# Reading an antibody interface with a cold-shock protein

The starting design is an antibody Fv modelled against a bacterial cold-shock protein.

Target sequence: MAVGIVKWFNDEKGWGFIKQEAGPDVFVHYSQISGDGRRRLIENETVEFEIKEGPKGLQAINVVRGEAS

Starting design: VH: EVQLQQFGAELVKPGASVKISCKASGYTFTSFSMDWVKQSHGKSLEWIGDIDAGDSGIVYNQKFKGKATLTVDKSSSTAYMELRSLTSEDTAIYYCARRKDFTLDHWGQGTSVTVSS VL: DIVMTQSPSSLSVSAGEKVTMSCKSSQSLLDIFNGKNSLAWYQQKPGQPPKLLISGASTRESGVPDRFTGSGSGTDFTLTISSVQAEDLAVYYCQNALELPLTFGAGTKLELK

Computed backbone of the complex, before any changes:
């Protein structure tokens, strides 16, 4: 389980990148975001996730959004 | 039970504005986006844009930028669309629809907007 | 924008017949990140709003009868009604569900003889 900050997320395409404290940026696709309804992320939001090797490098899975405050 | 309530008809003059409403019930309003769709008589469906009911973030179809303005009122679980500078080409039925990822899983009954000279 | 093209524009069939209608997209709707074809089908009966029937090209929404089957991949998709009933008279729209803007085909109108 890793923690990172959303670097950016493209609402039109449904994917983006998560910045780690150490290591490369991690790709995130909306289908890996937990929850119902709209599945998107907001720049600078804290997320928890797991990392796996995907078709274009590291990919986040089981992404959980932090609560907004 | 998810419901999206719209009122049936608006008759407006050219050059005026109209603001139509969509009251949501039966789900957590702020967890979903609300989309708006135009259907002109005898024509297909056109996506106008969406508004995130939680953070008020909006994405507009480029064709409708400057024509439509989307807002929400969280306290009443109501989404609004304002259409300005109305012309006869704006005569249509306007639906609100709840967004799930990239599909529209529940629709209001539509509001008929008629622009008369 | 992804252009959605439906054919035929209308169909006239007898109750109990099998109906097939086509939807083609101007670019692939395969989402390479989840392996699914991002296409939706909607049914619009006279005087009613559209109703979501199928998502992911082939997944029926809750309450949709088994006679409705979505198939296809990439740029070519099909909606099949295995035994048409009177309540199926409607216009059927396909929708790009891969990216914004959401775009719709012009519809296929199903009529009973």
């Amino acid at each position: 389980m890793a923690v990172g900050i959303v670097k950016w997320f493209n609402d039109e395409k449904g994917w983006g990148f998560i910045k780690q404290e150490a290591g490369p940026d991690v790709f995130v696709h909306y289908s890996q975001i937990s929850g119902d309804g709209r599945r998107r992320l907001i720049e600078n939001e804290t997320v928890e996730f797991e990392i796996k090797e995907g078709p274009k490098g590291l990919q986040a899975i089981n992404v959980v959004r932090g609560e907004a405050s | 039970e998810v419901q999206l309530q719209q009122f049936g008809a608006e008759l407006v003059k050219p050059g005026a504005s109209v603001k139509i409403s969509c009251k949501a019930s039966g789900y957590t309003f702020t967890s979903f986006s609300m989309d708006w769709v135009k259907q002109s008589h005898g024509k297909s469906l056109e996506w106008i844009g969406d508004i995130d009911a939680g953070d008020s973030g909006i994405v507009y179809n480029q064709k409708f930028k400057g024509k439509a303005t989307l807002t929400v009122d969280k306290s009443s679980s109501t989404a609004y669309m304002e259409l300005r500078s109305l012309t006869s080409e704006d005569t249509a039925i306007y639906y609100c629809a709840r967004r799930k990822d990239f599909t529209l899983d529940h629709w209001g009954q539509g509001t008929s907007v008629t622009v008369s000279s | 924008d992804i252009v959605m093209t439906q054919s035929p524009s209308s169909l006239s069939v007898s109750a109990g017949e099998k109906v097939t209608m086509s939807c083609k997209s101007s670019q692939s709707l395969l989402d390479i990140f989840n392996g699914k074809n991002s296409l939706a089908w909607y049914q619009q009966k006279p005087g009613q709003p559209p109703k979501l029937l199928i998502s992911g090209a082939s997944t029926r929404e809750s309450g949709v009868p088994d006679r409705f089957t979505g198939s296809g991949s990439g740029t070519d998709f099909t909606l099949t009604i295995s035994s048409v009933q009177a309540e199926d008279l409607a216009v059927y729209y396909c929708q790009n569900a891969l990216e914004l803007p959401l775009t719709f085909g012009a519809g296929t109108k199903l009529e009973l003889k």

Residues are numbered sequentially along each chain, not by an antibody scheme. All structures and binding effects here are computed, not measured.

The heavy chain meets the target's charged loop: Lys100 pairs with target Asp36, Asp101 with target Arg39, and Asp52 and Asp55 with target Arg40. Heavy Phe102 rests on target Gly14 and Tyr30. On the light chain, Asp31 and Phe33 meet target His29, while Glu99 and Leu100 engage target Lys13 and Glu12.

## 1. Do heavy G54R + V59E and light N34D + S38Q help, hurt or do nothing?

They help, by prediction, and this mutant becomes the current lead. Light Gln38, longer than the serine it replaces, hydrogen-bonds to target Tyr30, and light Asp34 turns a glancing contact with target His29 into a closer one. These gains may outweigh placing heavy Glu59 beside the target's similarly charged Asp11 and Glu12. Heavy Arg54 makes no lasting contact. No single substitution can take the credit.

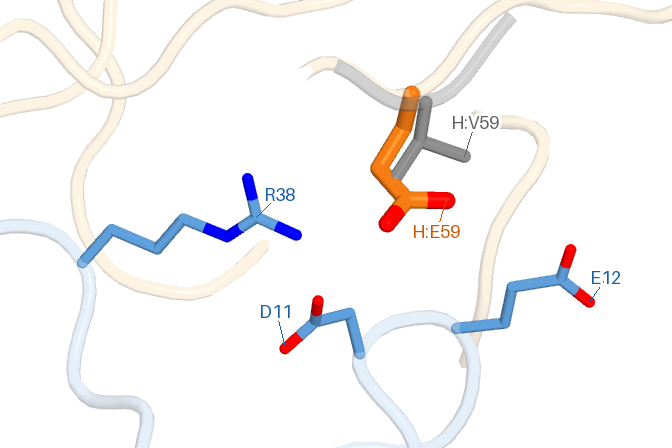
Heavy V59E near target Asp11, Glu12 and Arg38, with the old side chain gray, the new one orange and the target blue. Dashes in these pictures mark polar contacts in a single prediction; the text goes by what most predictions agree on, which may be fewer bonds.

## 2. How do heavy S33G + light L30F affect recognition?

Predicted recognition improves, and both substitutions carry forward. Heavy Gly33 only grazes target Arg38, where serine sat against it, but heavy Ser31 gains a backbone hydrogen bond to that arginine. Removing the side chain may let the loops settle together. Light position 30 stays off the target, although light Phe33 trades contact with target Trp15 for Pro55.

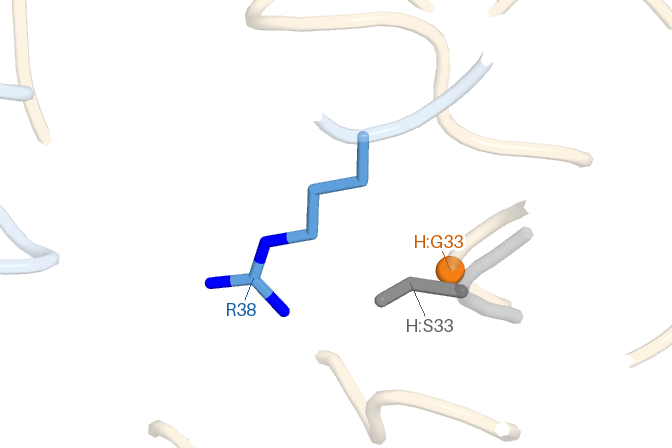
Heavy S33G beside target Arg38.

## 3. Would heavy F32D + R54D and light D31G + E99N strengthen the grip?

No, the predicted grip is far weaker, with no reliable pose. The mutant removes heavy Phe32's ring from target Gly37, light Asp31's hydrogen bond to target His29 and light Glu99's salt bridge to target Lys13. Those combined losses may swamp any benefit from making heavy position 54 acidic near target Arg65.

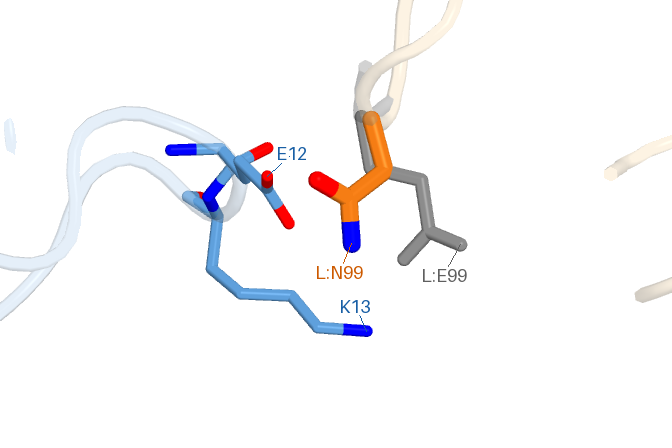
Light E99N, overlaid on the lead's pose, near target Glu12 and Lys13.

## 4. Are heavy R54G + K100Y helpful, harmful or neutral?

Very harmful, according to the prediction. Heavy Tyr100 lies against target Asp36 and Gly37 but cannot reproduce lysine's salt bridge, and nearby hydrogen bonds to the target's Arg38 and Arg39 backbone disappear. Heavy Gly54 merely restores the starting residue, so the lysine is the likelier loss.

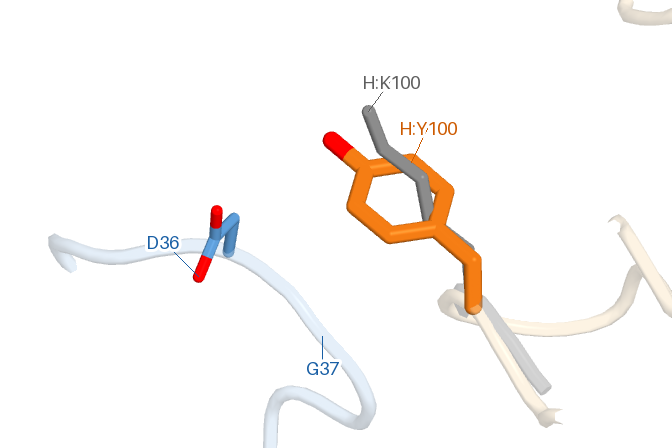
Heavy K100Y beside target Asp36 and Gly37.

## 5. What do light F33I + E99D do to recognition?

Predicted recognition suffers. Light Phe33 spans target Phe27, His29, Pro55 and Lys56, whereas isoleucine reaches only Phe27 and His29. Light Asp99 keeps the salt bridge to target Lys13, which points to the missing ring as the probable cost.

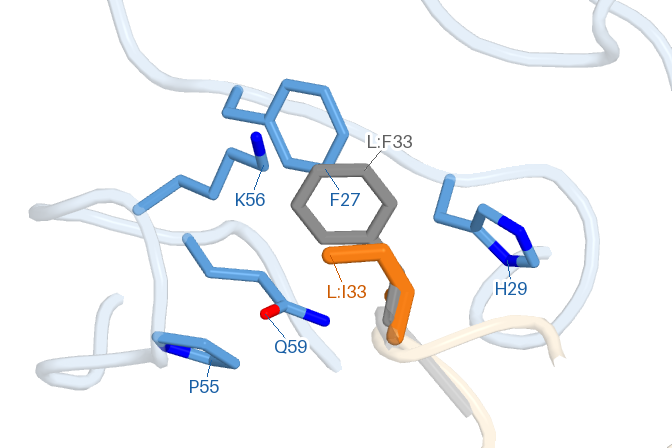
Light F33I among target Phe27, His29, Pro55, Lys56 and Gln59.

## 6. Would heavy D55E + F102L and light D31R + L100S tighten binding?

No, predicted binding falls sharply and the pose becomes uncertain. All four positions touch the target in the lead. Heavy Phe102's flat ring covers target Glu12, Gly14 and Tyr30, a fit leucine may not match, while light Arg31 reverses the charge beside target His29. Heavy Glu55 lengthens target Arg40's partner, and light Ser100 offers target Glu12 less surface. The blame cannot be divided.

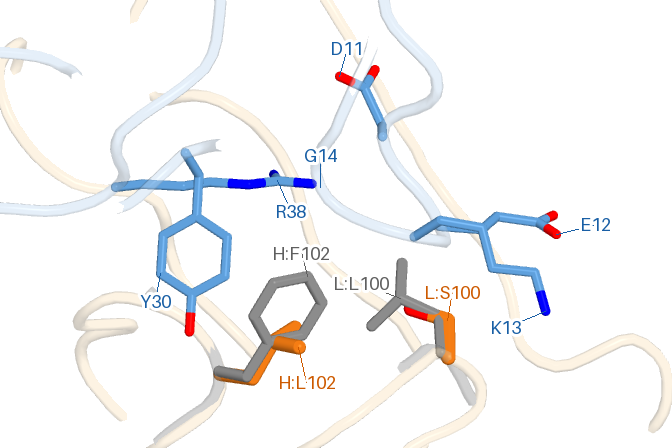
Heavy F102L and light L100S, overlaid on the lead's pose, near target Glu12, Gly14 and Tyr30.

## 7. Do heavy F32Y + light E99Q help or hurt?

Neither: the prediction is about level, so the lead stays. Heavy Tyr32 keeps the ring on target Gly37 and adds a hydrogen bond to target Asp36. Light Gln99 still touches target Lys13 but loses the salt bridge. The effects may cancel, or both may be small.

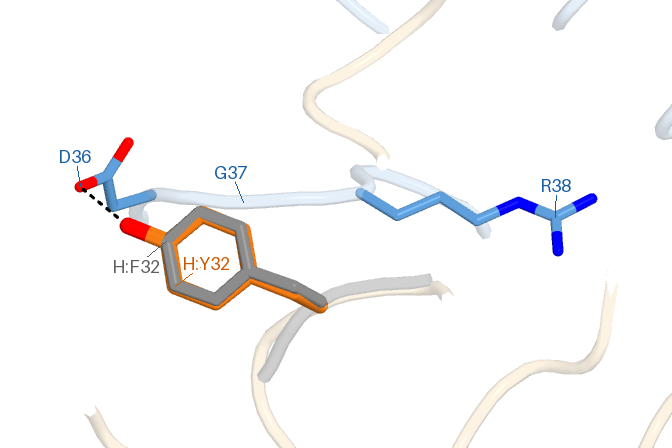
Heavy F32Y beside target Asp36, Gly37 and Arg38.

## 8. How does recognition respond to heavy F32R + G33V and light F33I + E99F?

It is predicted to suffer badly, and no dependable pose emerges. The rings facing target Gly37 and Phe27 are both gone, as is the charge partner for target Lys13. Heavy Val33 also adds branched bulk beside target Arg38, where room may be scarce.

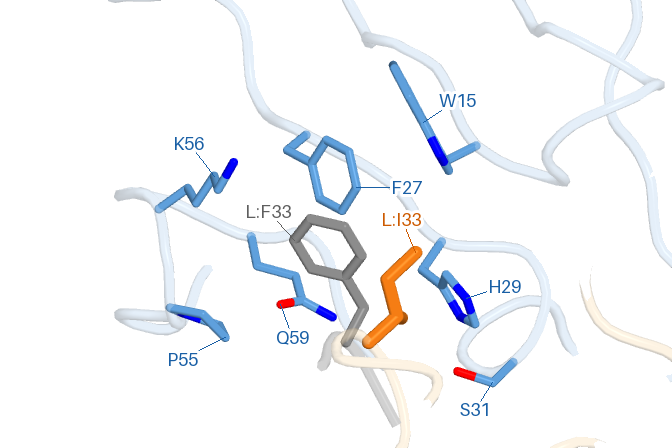
Light F33I, overlaid on the lead's pose, near target Phe27, His29, Pro55 and Lys56.

## 9. Would heavy A53P + G57K give a firmer hold?

Yes, predicted binding strengthens, and this mutant becomes the current lead. Neither original residue has a steady target contact. Heavy Lys57 now forms a salt bridge with target Asp11, apparently worth the price of lying against the target's positive Arg40. Heavy Pro53 stays off the target and might stiffen its loop, but the two substitutions are not tested separately.

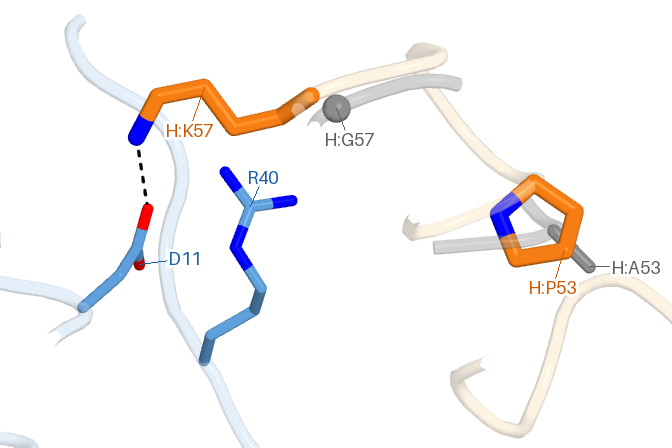
Heavy G57K and A53P near target Asp11 and Arg40.

## 10. Are heavy F32L + F102Y and light D31E + E99D a gain, a loss or neither?

A large predicted loss, although each substitution is chemically mild. Both light-chain acids keep their partners. Heavy Tyr102 hydrogen-bonds to the backbone of target Asp11 and Gly14 but no longer lies against Glu12 and Gly14, and heavy Leu32 loses target Asp36. Light Asp34 and Gln38 also release target His29 and Tyr30, suggesting that small shape changes add up to a shifted fit.

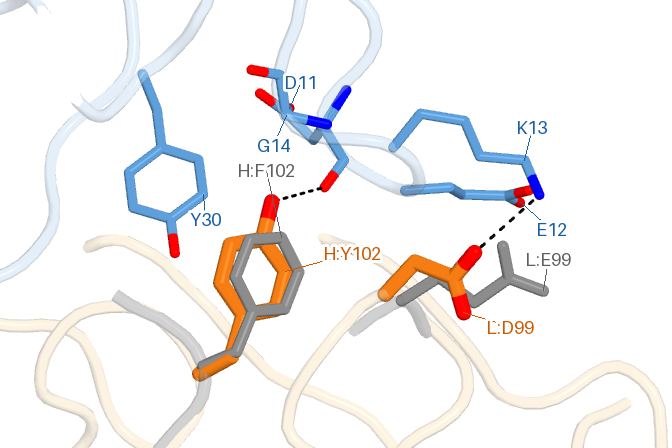
Heavy F102Y and light E99D near target Asp11, Glu12, Lys13, Gly14 and Tyr30.

## 11. What effect do heavy D101Y + light E99K have on recognition?

Predicted recognition is much worse. Heavy Asp101 holds target Arg39 by a salt bridge and hydrogen-bonds to the target backbone at Gly37 and Arg39. Tyrosine still touches target Tyr30 and hydrogen-bonds to Arg39, but loses the charge pair and backbone bonds. Light Lys99, now matching target Lys13 in charge, only brushes it.

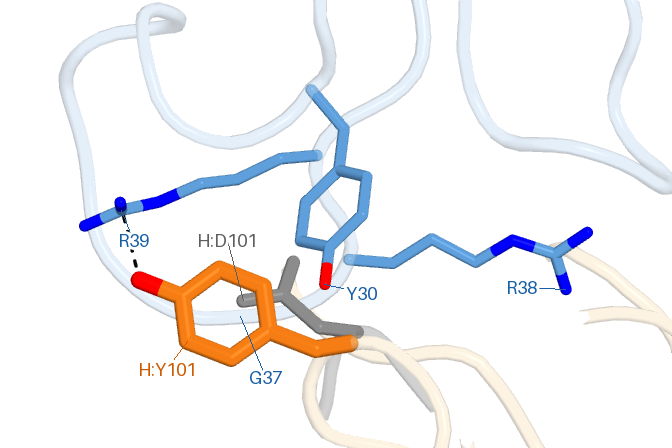
Heavy D101Y among target Tyr30, Gly37, Arg38 and Arg39.

## 12. Would heavy R54Q + F102L strengthen binding?

No, predicted binding weakens greatly, leaving no trustworthy pose. Heavy Gln54 removes a positive charge near target Arg65, which ought to be harmless. Suspicion therefore falls on losing heavy Phe102's ring from target Gly14 and Tyr30, a substitution shared with mutant 6.

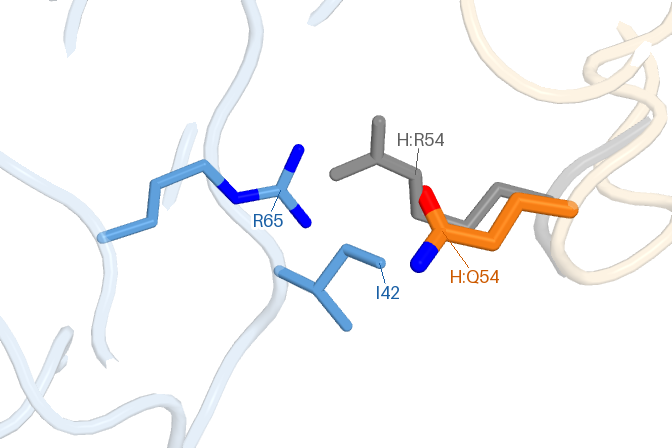
Heavy R54Q, overlaid on the lead's pose, near target Ile42 and Arg65.

## 13. Do heavy D101Q + light L100H help, hurt or change little?

They hurt badly in the prediction. Light His100 preserves leucine's contacts with target Glu12. Heavy Gln101, however, loses aspartate's salt bridge and hydrogen bonds, and neighbouring heavy Lys100 lets go of target Asp36 and Gly37. Together with mutant 11, this suggests that the aspartate anchors its loop.

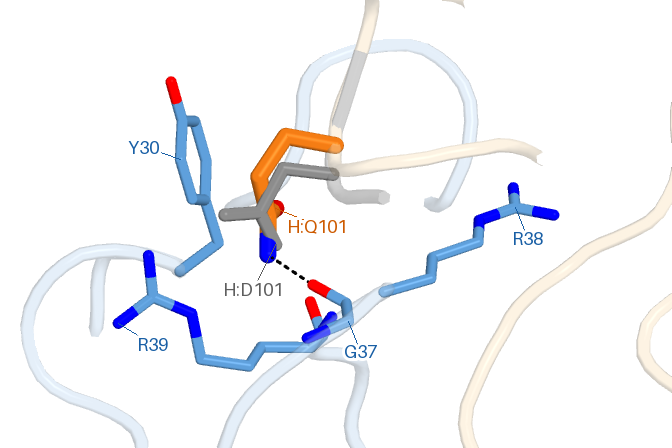
Heavy D101Q among target Tyr30, Gly37, Arg38 and Arg39.

## 14. How well is the target recognised with heavy E59R + light L100N?

Far less well, by prediction. Heavy Arg59 replaces a repulsion with a salt bridge to target Asp11, and light Asn100 adds a hydrogen bond to target Glu12. But the new arginine also presses against target Arg38, and light Gln38 loses its bond to target Tyr30. Crowded positive charge may contribute, though the contacts do not fully explain so large a drop.

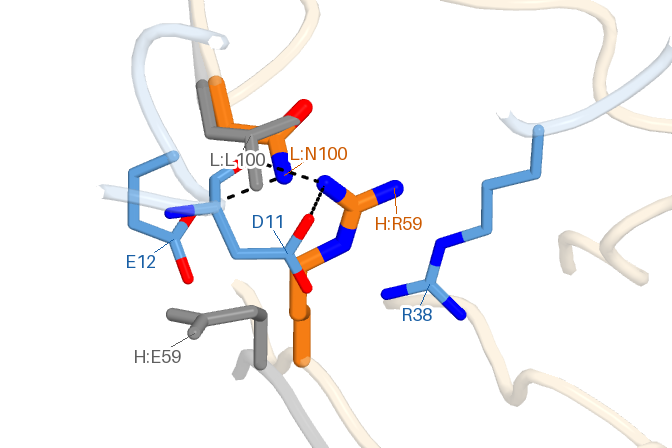
Heavy E59R and light L100N near target Asp11, Glu12 and Arg38.

## 15. Would heavy S31M + F32Y improve the grip?

No, predicted binding stays roughly where it is, and the lead is kept. Heavy Met31 touches target Asp36 and retains the bond to target Arg38, which needs only backbone atoms. Heavy Tyr32 again hydrogen-bonds to target Asp36 without evident benefit.

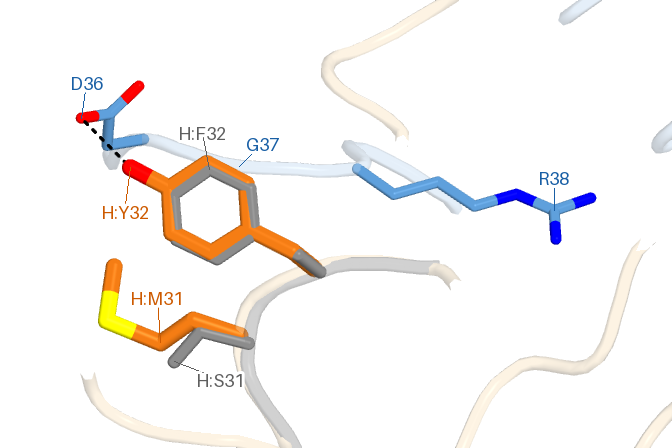
Heavy F32Y and S31M beside target Asp36, Gly37 and Arg38.

## What this target wants from a binder

The best design is mutant 9, carrying heavy S33G + A53P + G54R + G57K + V59E and light L30F + N34D + S38Q. It is predicted to bind far better than the start, with a confidently modelled interface.

Final design: VH: EVQLQQFGAELVKPGASVKISCKASGYTFTSFGMDWVKQSHGKSLEWIGDIDPRDSKIEYNQKFKGKATLTVDKSSSTAYMELRSLTSEDTAIYYCARRKDFTLDHWGQGTSVTVSS VL: DIVMTQSPSSLSVSAGEKVTMSCKSSQSLFDIFDGKNQLAWYQQKPGQPPKLLISGASTRESGVPDRFTGSGSGTDFTLTISSVQAEDLAVYYCQNALELPLTFGAGTKLELK

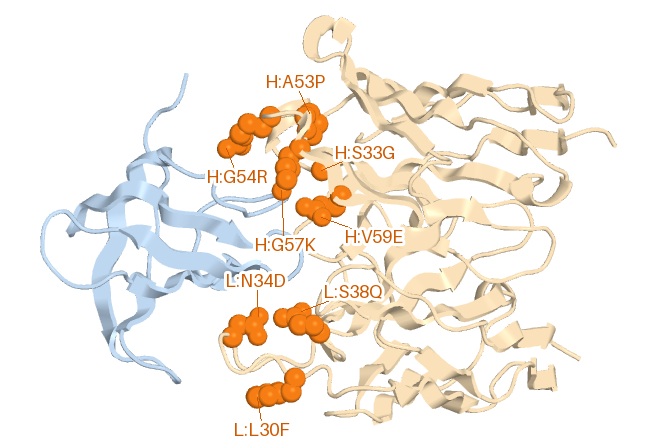
The final complex, with the target pale blue, the binder pale orange and side chains that differ from the start as orange spheres.

Every mutant combines substitutions, so single-position preferences are inferences. The predictions favor charge matching along the target's loop: heavy Lys100 for target Asp36, heavy Asp101 for target Arg39, and heavy Asp50, Asp52 and Asp55 for target Arg38 and Arg40. They also favor phenylalanine at heavy 102 over target Gly14 and Tyr30, and at light 33 over target Phe27 and His29. Heavy 32 accepts phenylalanine or tyrosine.

Around that core, the better-predicted designs have glycine at heavy 33, heavy Lys57 reaching target Asp11, light Asp31 and Asp34 at target His29, and light Gln38 at target Tyr30. Light Leu100 stays against target Glu12, while light 99 appears to tolerate glutamine.

The predictions argue against trading those rings for aliphatic side chains, neutralising heavy Lys100 or Asp101, or adding positive charge beside target Arg38, even when it brings extra contacts.